Substitutions in a nanobody designed against a putative Legionella anti-sigma-B factor antagonist

The target was the putative anti-sigma-B factor antagonist (anti-anti-sigma-B factor) of Legionella, possibly one domain of it, with the sequence: MTDFVFEPAERMTFATVDADRKRLSSFYRSAAQQGSITINLEKVQHCDSAGLALLIEAKRLARQFNRTCKITGMSRQLAALAEFCRVSNLLAND

The starting nanobody, numbered sequentially along its chain, was: QVQLVESGGGLVQAGGSLRLSCAASGRTFSIKLMGWFRQAQGKEREFVATIDWKEGPRYYTNSVKGRFTISRDDATNTVYLQMNSLKPEDTAIYYCAALLSGDFYEVFDPNDYNYWGQGTQVTVSS

This is the structural model for those sequences.
């Protein structure tokens, strides 16, 4: 059983997130149900509502498949966006 | 066709550093992910780190988080693995791997990667 880290690039936006969404979905839906993912946002500088939706979907999939998803490295700017969109509780760890 | 050539392995003491390189040649425009797996004696090949060829997101196995950094150089089609704070448990053959596009694949599963290098030995002594 192995835990993994996903480290998005500088932009988590409508233009960039589709591949990451597919990869995370594939991970959680696969028969390899032994691991968990930590999403490390340290490098993220630009995030829009599509970027938030990616994070929310990762949390939802983890819960759906009885696994964990941790989010770390959230900037003040990103945390403020999550609060403005009223999704901070959906992104909370544990 | 894609060819991958690893270099940079060797013997190092615990706490030391190594930098692995993997040069890709051939039809490299089709690569979506490129990265590293490793296989210790008597164990299955395991995921270490991979990088999205275009967009730059990185994926790591948790045990190397904060110690290993994957990066790439577009001009030379080369991926690097900077390995710091090496531990005896990091001893393995390290394989470069490349994944081409597909609708469903798991980033962490070696069976989803299309091309492989020959491997380079990394040995970390106490």
């Amino acid at each position: 059983m192995t835990d993994f880290v996903f480290e998005p690039a500088e932009r988590m936006t409508f233009a960039t997130v589709d591949a990451d969404r597919k990869r995370l979905s594939s991970f959680y839906r696969s028969a390899a149900q032994q691991g968990s993912i930590t999403i490390n946002l340290e490098k993220v500088q630009h995030c829009d509502s599509a970027g938030l939706a990616l994070l929310i979907e990762a949390k939802r999939l983890a819960r759906q498949f009885n696994r964990t998803c941790k989010i770390t490295g959230m900037s003040r700017q990103l945390a403020a966006l999550a609060e403005f969109c009223r999704v901070s509780n959906l992104l909370a760890n544990d | 066709q894609v060819q991958l050539v690893e270099s940079g392995g060797g013997l190092v003491q615990a706490g030391g550093s190594l930098r692995l390189s993997c040069a890709a040649s051939g039809r490299t425009f089709s690569i979506k992910l490129m990265g590293w797996f490793r296989q210790a004696q008597g164990k299955e090949r395991e995921f270490v780190a991979t990088i999205d060829w275009k967009e730059g997101p990185r994926y790591y196995t948790n045990s190397v988080k904060g110690r290993f950094t994957i990066s790439r150089d577009d001009a030379t089609n080369t991926v690097y693995l900077q390995m710091n704070s090496l531990k005896p448990e990091d001893t393995a053959i390290y394989y470069c791997a490349a994944l081409l596009s597909g609708d469903f694949y798991e980033v962490f599963d070696p069976n989803d990667y299309n091309y492989w290098g020959q491997g380079t030995q990394v040995t970390v002594s106490s």

All structures and outcomes described here were computed predictions, and none came from a laboratory measurement.

The first variant, Y59K/V107L, was predicted to bind far worse than the starting design, which remained the current lead. Binder Y59, in CDR2, had rested against target F6 and R23 and formed hydrogen bonds with target D20 and R23, while V107, in CDR3, also lay against R23. The variant could not be placed reliably on the target. Lysine removed an aromatic ring and may have brought positive charge near the arginine, but the two substitutions could not be judged separately here.

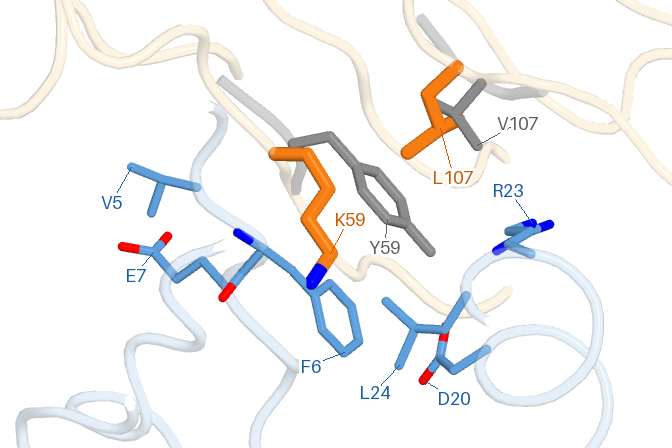
Y59K/V107L laid onto the earlier design's pose near target F6, D20 and R23, with old side chains in gray, new ones in orange and target residues in blue. Throughout, dashed lines are the polar contacts of just the one model drawn; only those that persist from model to model count as bonds in the text.

F104D, in CDR3, was predicted to bind better and became the current lead. Both side chains only grazed target S26, but the neighboring binder D103 gained a salt bridge with target K22. Y59 lost its hydrogen bond to D20 and its packing against R23, and binder Y105 lost a backbone hydrogen bond to S26. The phenylalanine had contributed little contact, and a small polar residue plausibly suited this peripheral position better.

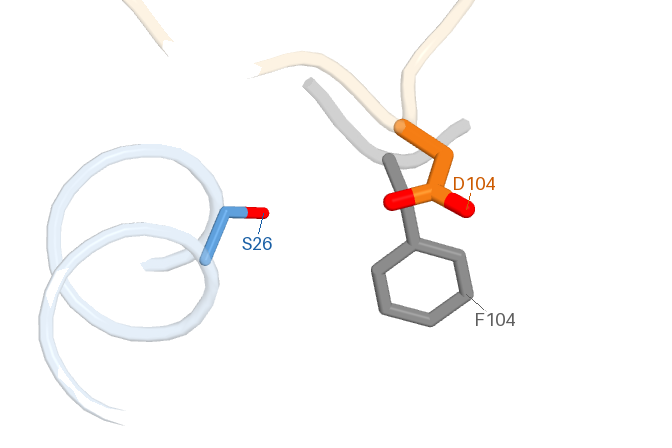
F104D beside target S26.

E106N left the score essentially unchanged and was not carried forward. The CDR3 glutamate had lain against target S26 and F27, whereas asparagine only brushed these residues, S30 and Q33. Neither the charge nor the close fit of E106 appeared essential.

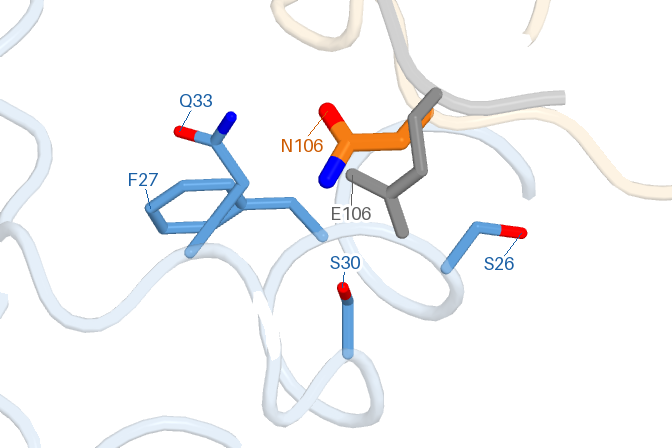
E106N with target S26, F27, S30 and Q33.

In CDR2, D52E was inferior by the score. Glutamate preserved the salt bridge with target R23, yet binder L33 lost contact with that arginine and Y59 lost its hydrogen bond to it. The extra methylene probably shifted the charge pair enough to disturb the surrounding residues.

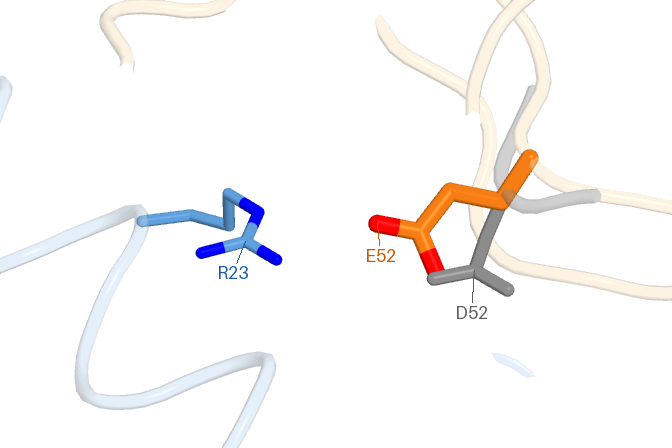
D52E and target R23.

The same lengthening in CDR3, D104E, was also predicted to bind worse. Aspartate had marginal contact with target S26, and glutamate had no persistent contact at all. So small a difference did not explain the loss, although the result showed that negative charge alone was insufficient at this position.

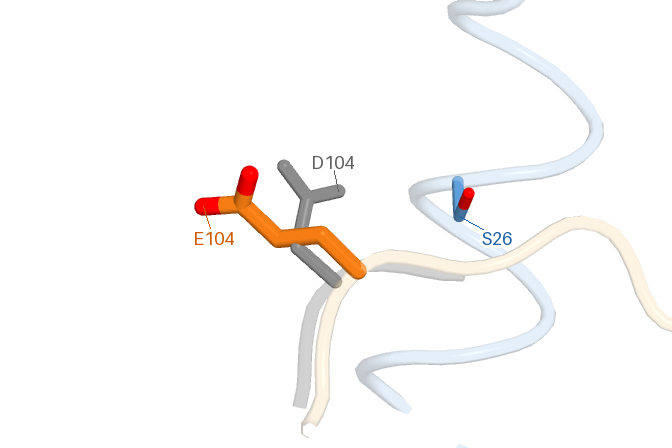
D104E near target S26.

V107I was predicted to be tolerated, with no clear gain, and the current lead kept valine. Isoleucine lay against target R23 as valine had. Binder P57 came against target D20 and Y59 recovered its original contacts with D20 and R23, while the bridge from D103 to target K22 disappeared. The site evidently had room for a slightly larger β-branched side chain.

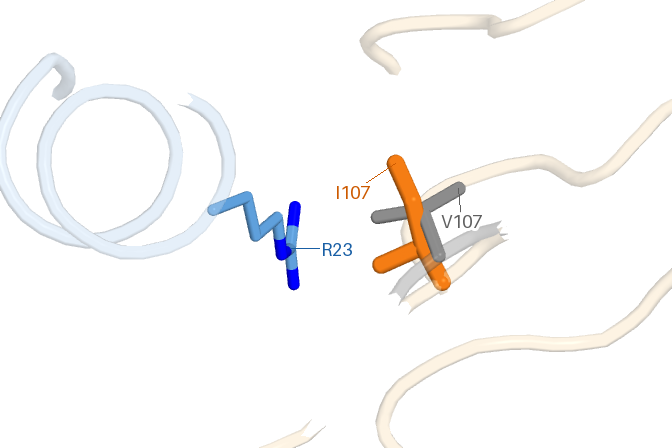
V107I against target R23.

By the score, F108V was far inferior to the current lead. The CDR3 phenylalanine had covered a hydrophobic patch formed by target F4 and I37, both in strands, and the helical F27. Valine reached the two phenylalanines but not I37, and binder Y105 and V107 lost their contacts with R23. Added packing by P57 and Y59 did not compensate. A large side chain seemed necessary to fill the patch and perhaps to position the rest of the loop.

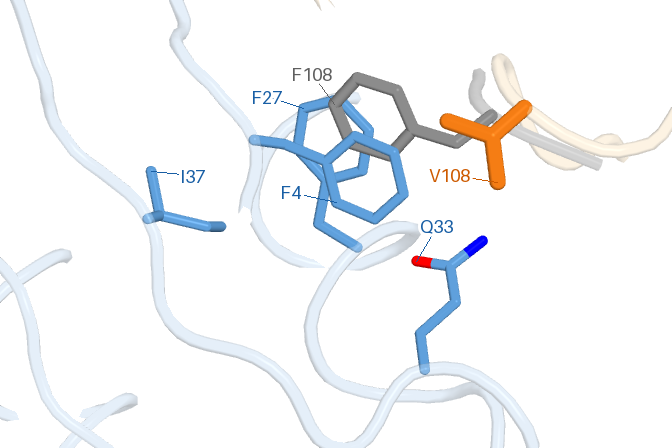
F108V among target F4, F27, Q33 and I37.

Y59I was predicted to be damaging. Tyrosine had combined contact with target F6 and a hydrogen bond to R23, whereas isoleucine offered only nonpolar contact, with F4, F6 and R23. Binder P57 settled against target F6, A19 and D20, but V107 left R23, F108 left I37 and the D103 salt bridge was lost. More extensive packing in CDR2 apparently could not replace the tyrosine.

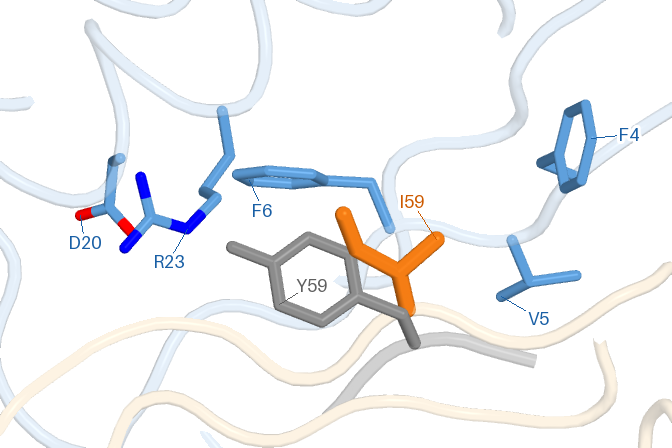
Y59I with target F4, F6, D20 and R23.

With D52T, the nanobody was predicted to bind worse. Threonine could not form the salt bridge and scarcely reached target R23. As with glutamate, L33 lost its contact and Y59 its hydrogen bond with the arginine, although Y59 regained a bond to target D20. Together, the two variants suggested that position 52 needed both the charge and the length of aspartate.

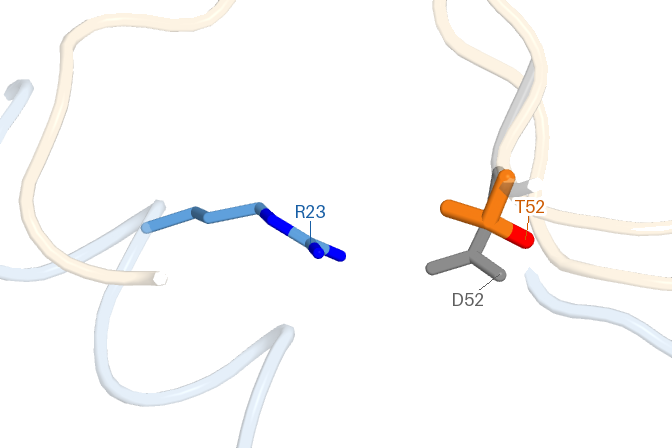
D52T and target R23.

Y59F, which removed only a hydroxyl group, was predicted to be severely damaging. The ring lay against target F6 and R23 but could form no side-chain hydrogen bond. Binder L33 and V107 lost contact with R23, despite new contacts from D52, P57 and Y105. The hydroxyl therefore appeared important in this polar part of the interface, though the contacts did not reveal why phenylalanine fared worse than isoleucine.

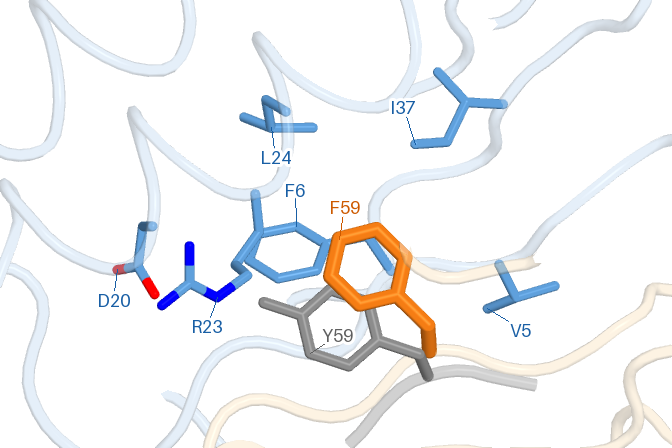
Y59F with target F6, D20, R23 and L24.

D104T was about level with the current lead by the score and was not adopted. Threonine gave up the slight contact with target S26. The D103 salt bridge and the hydrogen bonds from Y59 and Y105 to R23 were lost, while P57 and Y59 engaged target D20 and Y59 packed against R23. Since threonine matched aspartate, and phenylalanine and glutamate did not, a short polar side chain seemed more important here than charge.

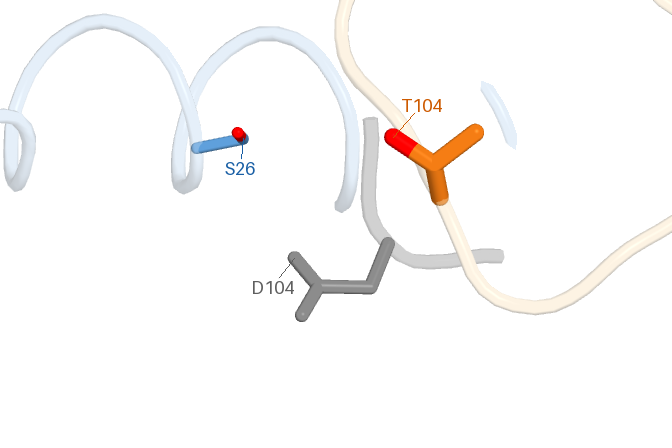
D104T near target S26.

P57D, in CDR2, was predicted to be advantageous and joined F104D in the current lead. Proline had only skimmed target residues F6 to A9 and D20. Aspartate fitted against F6, P8 and D20 and formed a hydrogen bond with the backbone of A9, which a proline side chain cannot do. Y59 also regained its bond to D20 and its packing against R23. These gains presumably outweighed the cost of placing a carboxylate near that of target D20.

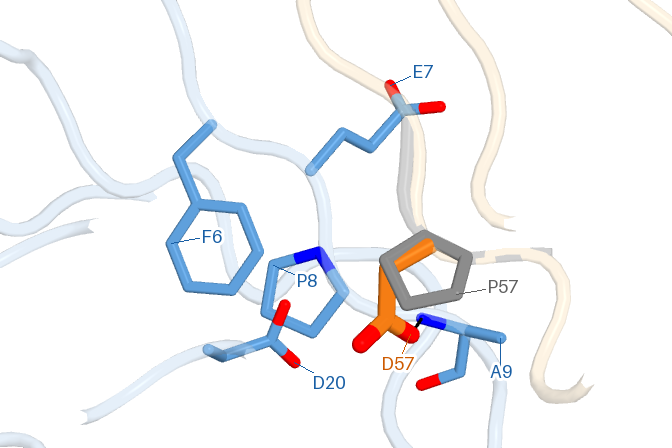
P57D with target F6, E7, P8, A9 and D20.

V107L, this time alone, was predicted to bind far worse. Leucine still lay against target R23, but the loop's other contacts shifted. Binder Y105 lost its hydrogen bond to R23 and moved against K22, E106 left S26, and F108 exchanged I37 for Q33. Because isoleucine had been tolerated, the likely cause was the loss of β-branching rather than added volume. This substitution could thus have accounted for much of the loss in the first variant, leaving the effect of Y59K unresolved.

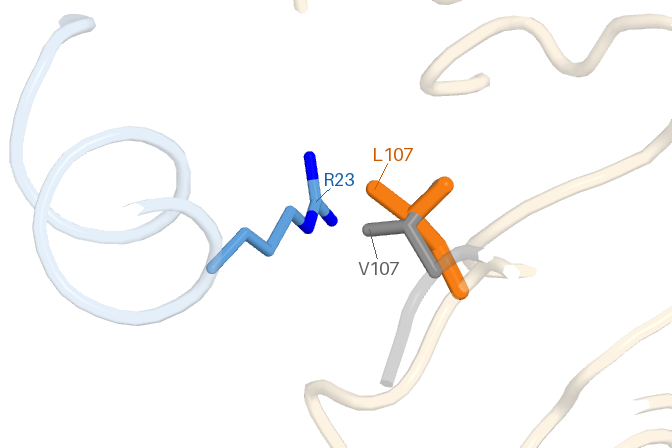
V107L against target R23.

E55D, in CDR2, was predicted to be neutral, and glutamate was retained. Both acids rested against T16, in a target loop. Binder D57 lost contact with target D20 and E106 with S26 at no evident cost, so chain length seemed to matter little at position 55.

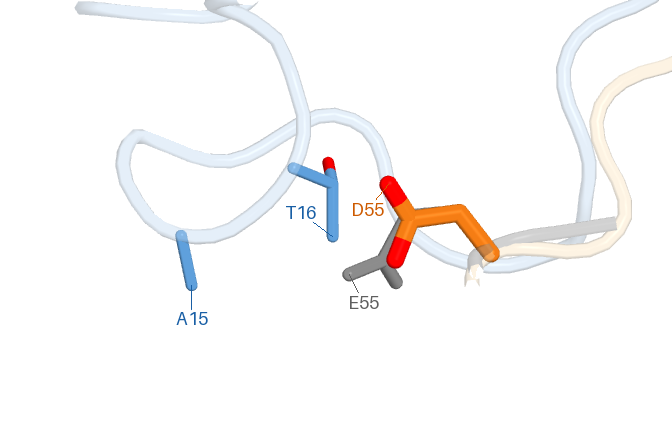
E55D beside target A15 and T16.

The pair D52Y/Y59H proved far inferior by the score. At position 52, the salt bridge with target R23 gave way to simple packing. Histidine at 59 retained contact with F6 but neither the packing against R23 nor the hydrogen bond to D20. Binder L33 and Y105 also lost interactions with R23. Both positions had been sensitive individually, and the loss could not be assigned to either one.

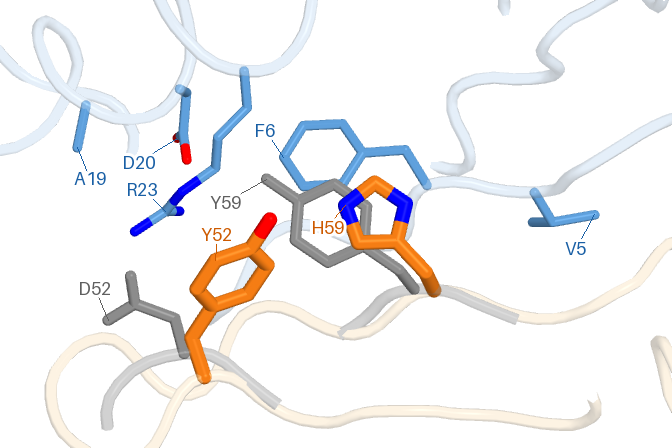
D52Y/Y59H with target F6, A19, D20 and R23.

In CDR1, L33F was predicted to bind much worse. Phenylalanine touched target R23 as leucine had, but binder E55 lost contact with T16, D57 with D20 and Y59 with R23. The larger, rigid ring probably crowded the arginine's surroundings and displaced CDR2.

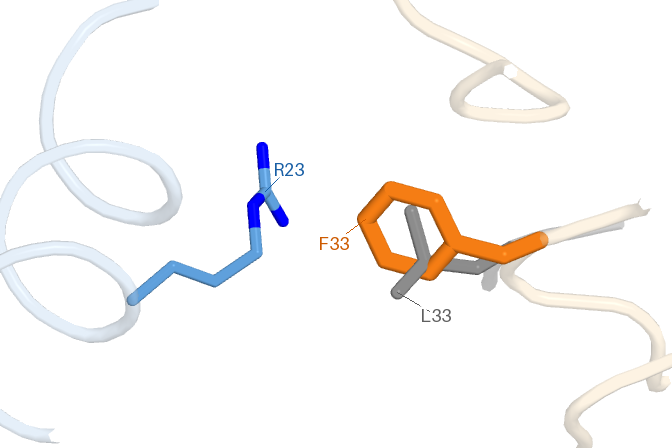
L33F against target R23.

D57T was inferior to the current lead by the score. Threonine kept the contacts with target F6 and P8 and replaced the like-charge approach to D20 with a hydrogen bond, but it lacked the bond to the A9 backbone. Y59 lost its interactions with D20 and R23, and F108 lost I37. Relieving the apparent repulsion did not seem to offset these losses.

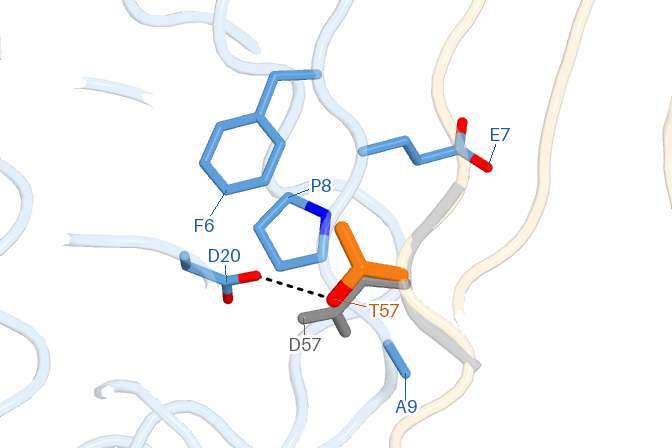
D57T with target F6, P8, A9 and D20.

D57N was likewise predicted to be damaging. Asparagine preserved the contacts with target F6 and P8 and the bond to the A9 backbone, and it formed a hydrogen bond with D20 in place of packing against it. The contacts therefore did not explain the result. The A9 bond alone could not account for the preference for aspartate, and the carboxylate itself may have mattered.

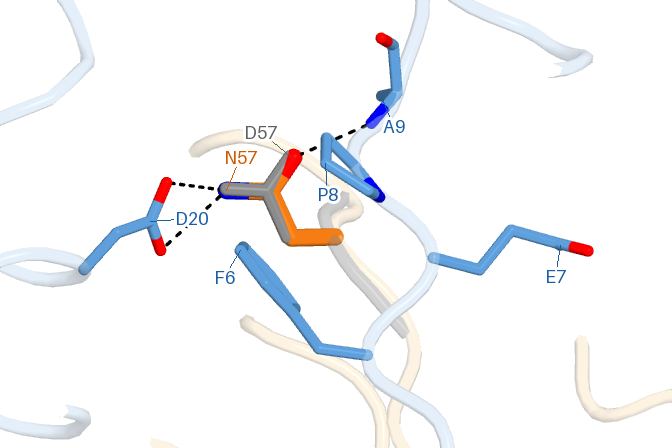
D57N with target F6, P8, A9 and D20.

E55N/L99I was predicted to bind better and became the current lead. Glutamate 55 had simply rested against target T16, whereas asparagine added hydrogen bonds to the T16 backbone and to D20. Position 99, in CDR3, made no lasting target contact with either side chain. Elsewhere, binder D104 gained a backbone hydrogen bond with R23 and Y60 came against target E7, while D52 drew near the like-charged D20, Y105 lost its bond to R23 and E106 its packing against S26. A neutral amide plausibly suited the acidic D20, but neither substitution was tested alone, and an indirect effect of L99I remained possible.

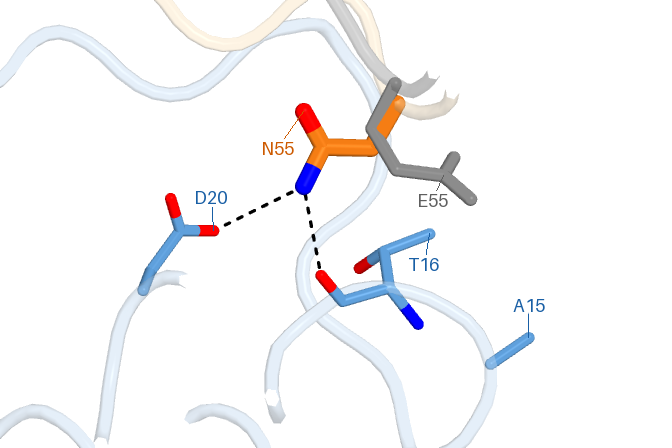
E55N with target A15, T16 and D20.

This variant was the best design overall. It carried E55N/P57D/L99I/F104D, had a confidently modelled interface and was predicted to bind far better than the starting nanobody.

Its sequence was: QVQLVESGGGLVQAGGSLRLSCAASGRTFSIKLMGWFRQAQGKEREFVATIDWKNGDRYYTNSVKGRFTISRDDATNTVYLQMNSLKPEDTAIYYCAAILSGDDYEVFDPNDYNYWGQGTQVTVSS

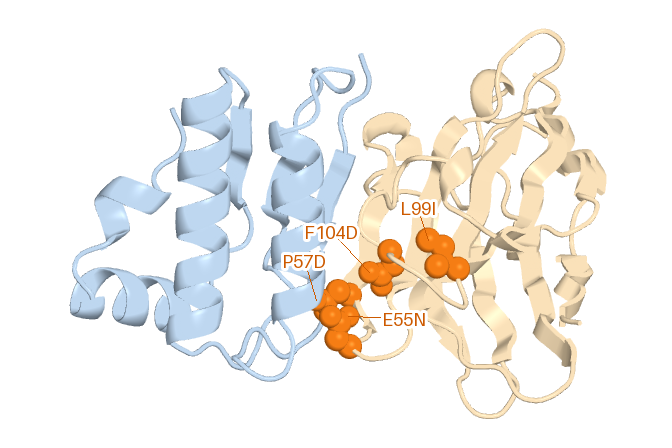
The whole final complex, with the target in pale blue, the binder in pale orange and the side chains that differ from the start as orange spheres.

Overall, the predictions favored a binder that closely surrounded the helical target residue R23. This called for aspartate at 52 as a salt-bridge partner, leucine rather than phenylalanine at 33, a β-branched valine or isoleucine at 107, and tyrosine at 59, with its ring against target F6 and its hydroxyl available to D20 or R23. The hydrophobic patch of target F4, F27 and I37 was best served by the large ring of binder F108. Binder R58, Y60 and N62 formed backbone hydrogen bonds along target E7, V5 and D3, although these positions were never varied.

Around the periphery, the predictions favored short polar side chains: aspartate at 57 against the target loop at P8 and A9, aspartate or threonine at 104, and asparagine at 55 near target T16 and D20, the last supported only in combination with I99. They disfavored lengthening the acids at 52 and 104, removing the charge at 52 or 57, losing the hydroxyl at 59, enlarging 33, shrinking 108 and placing leucine at 107. Even seemingly conservative substitutions around R23 were often predicted to be costly.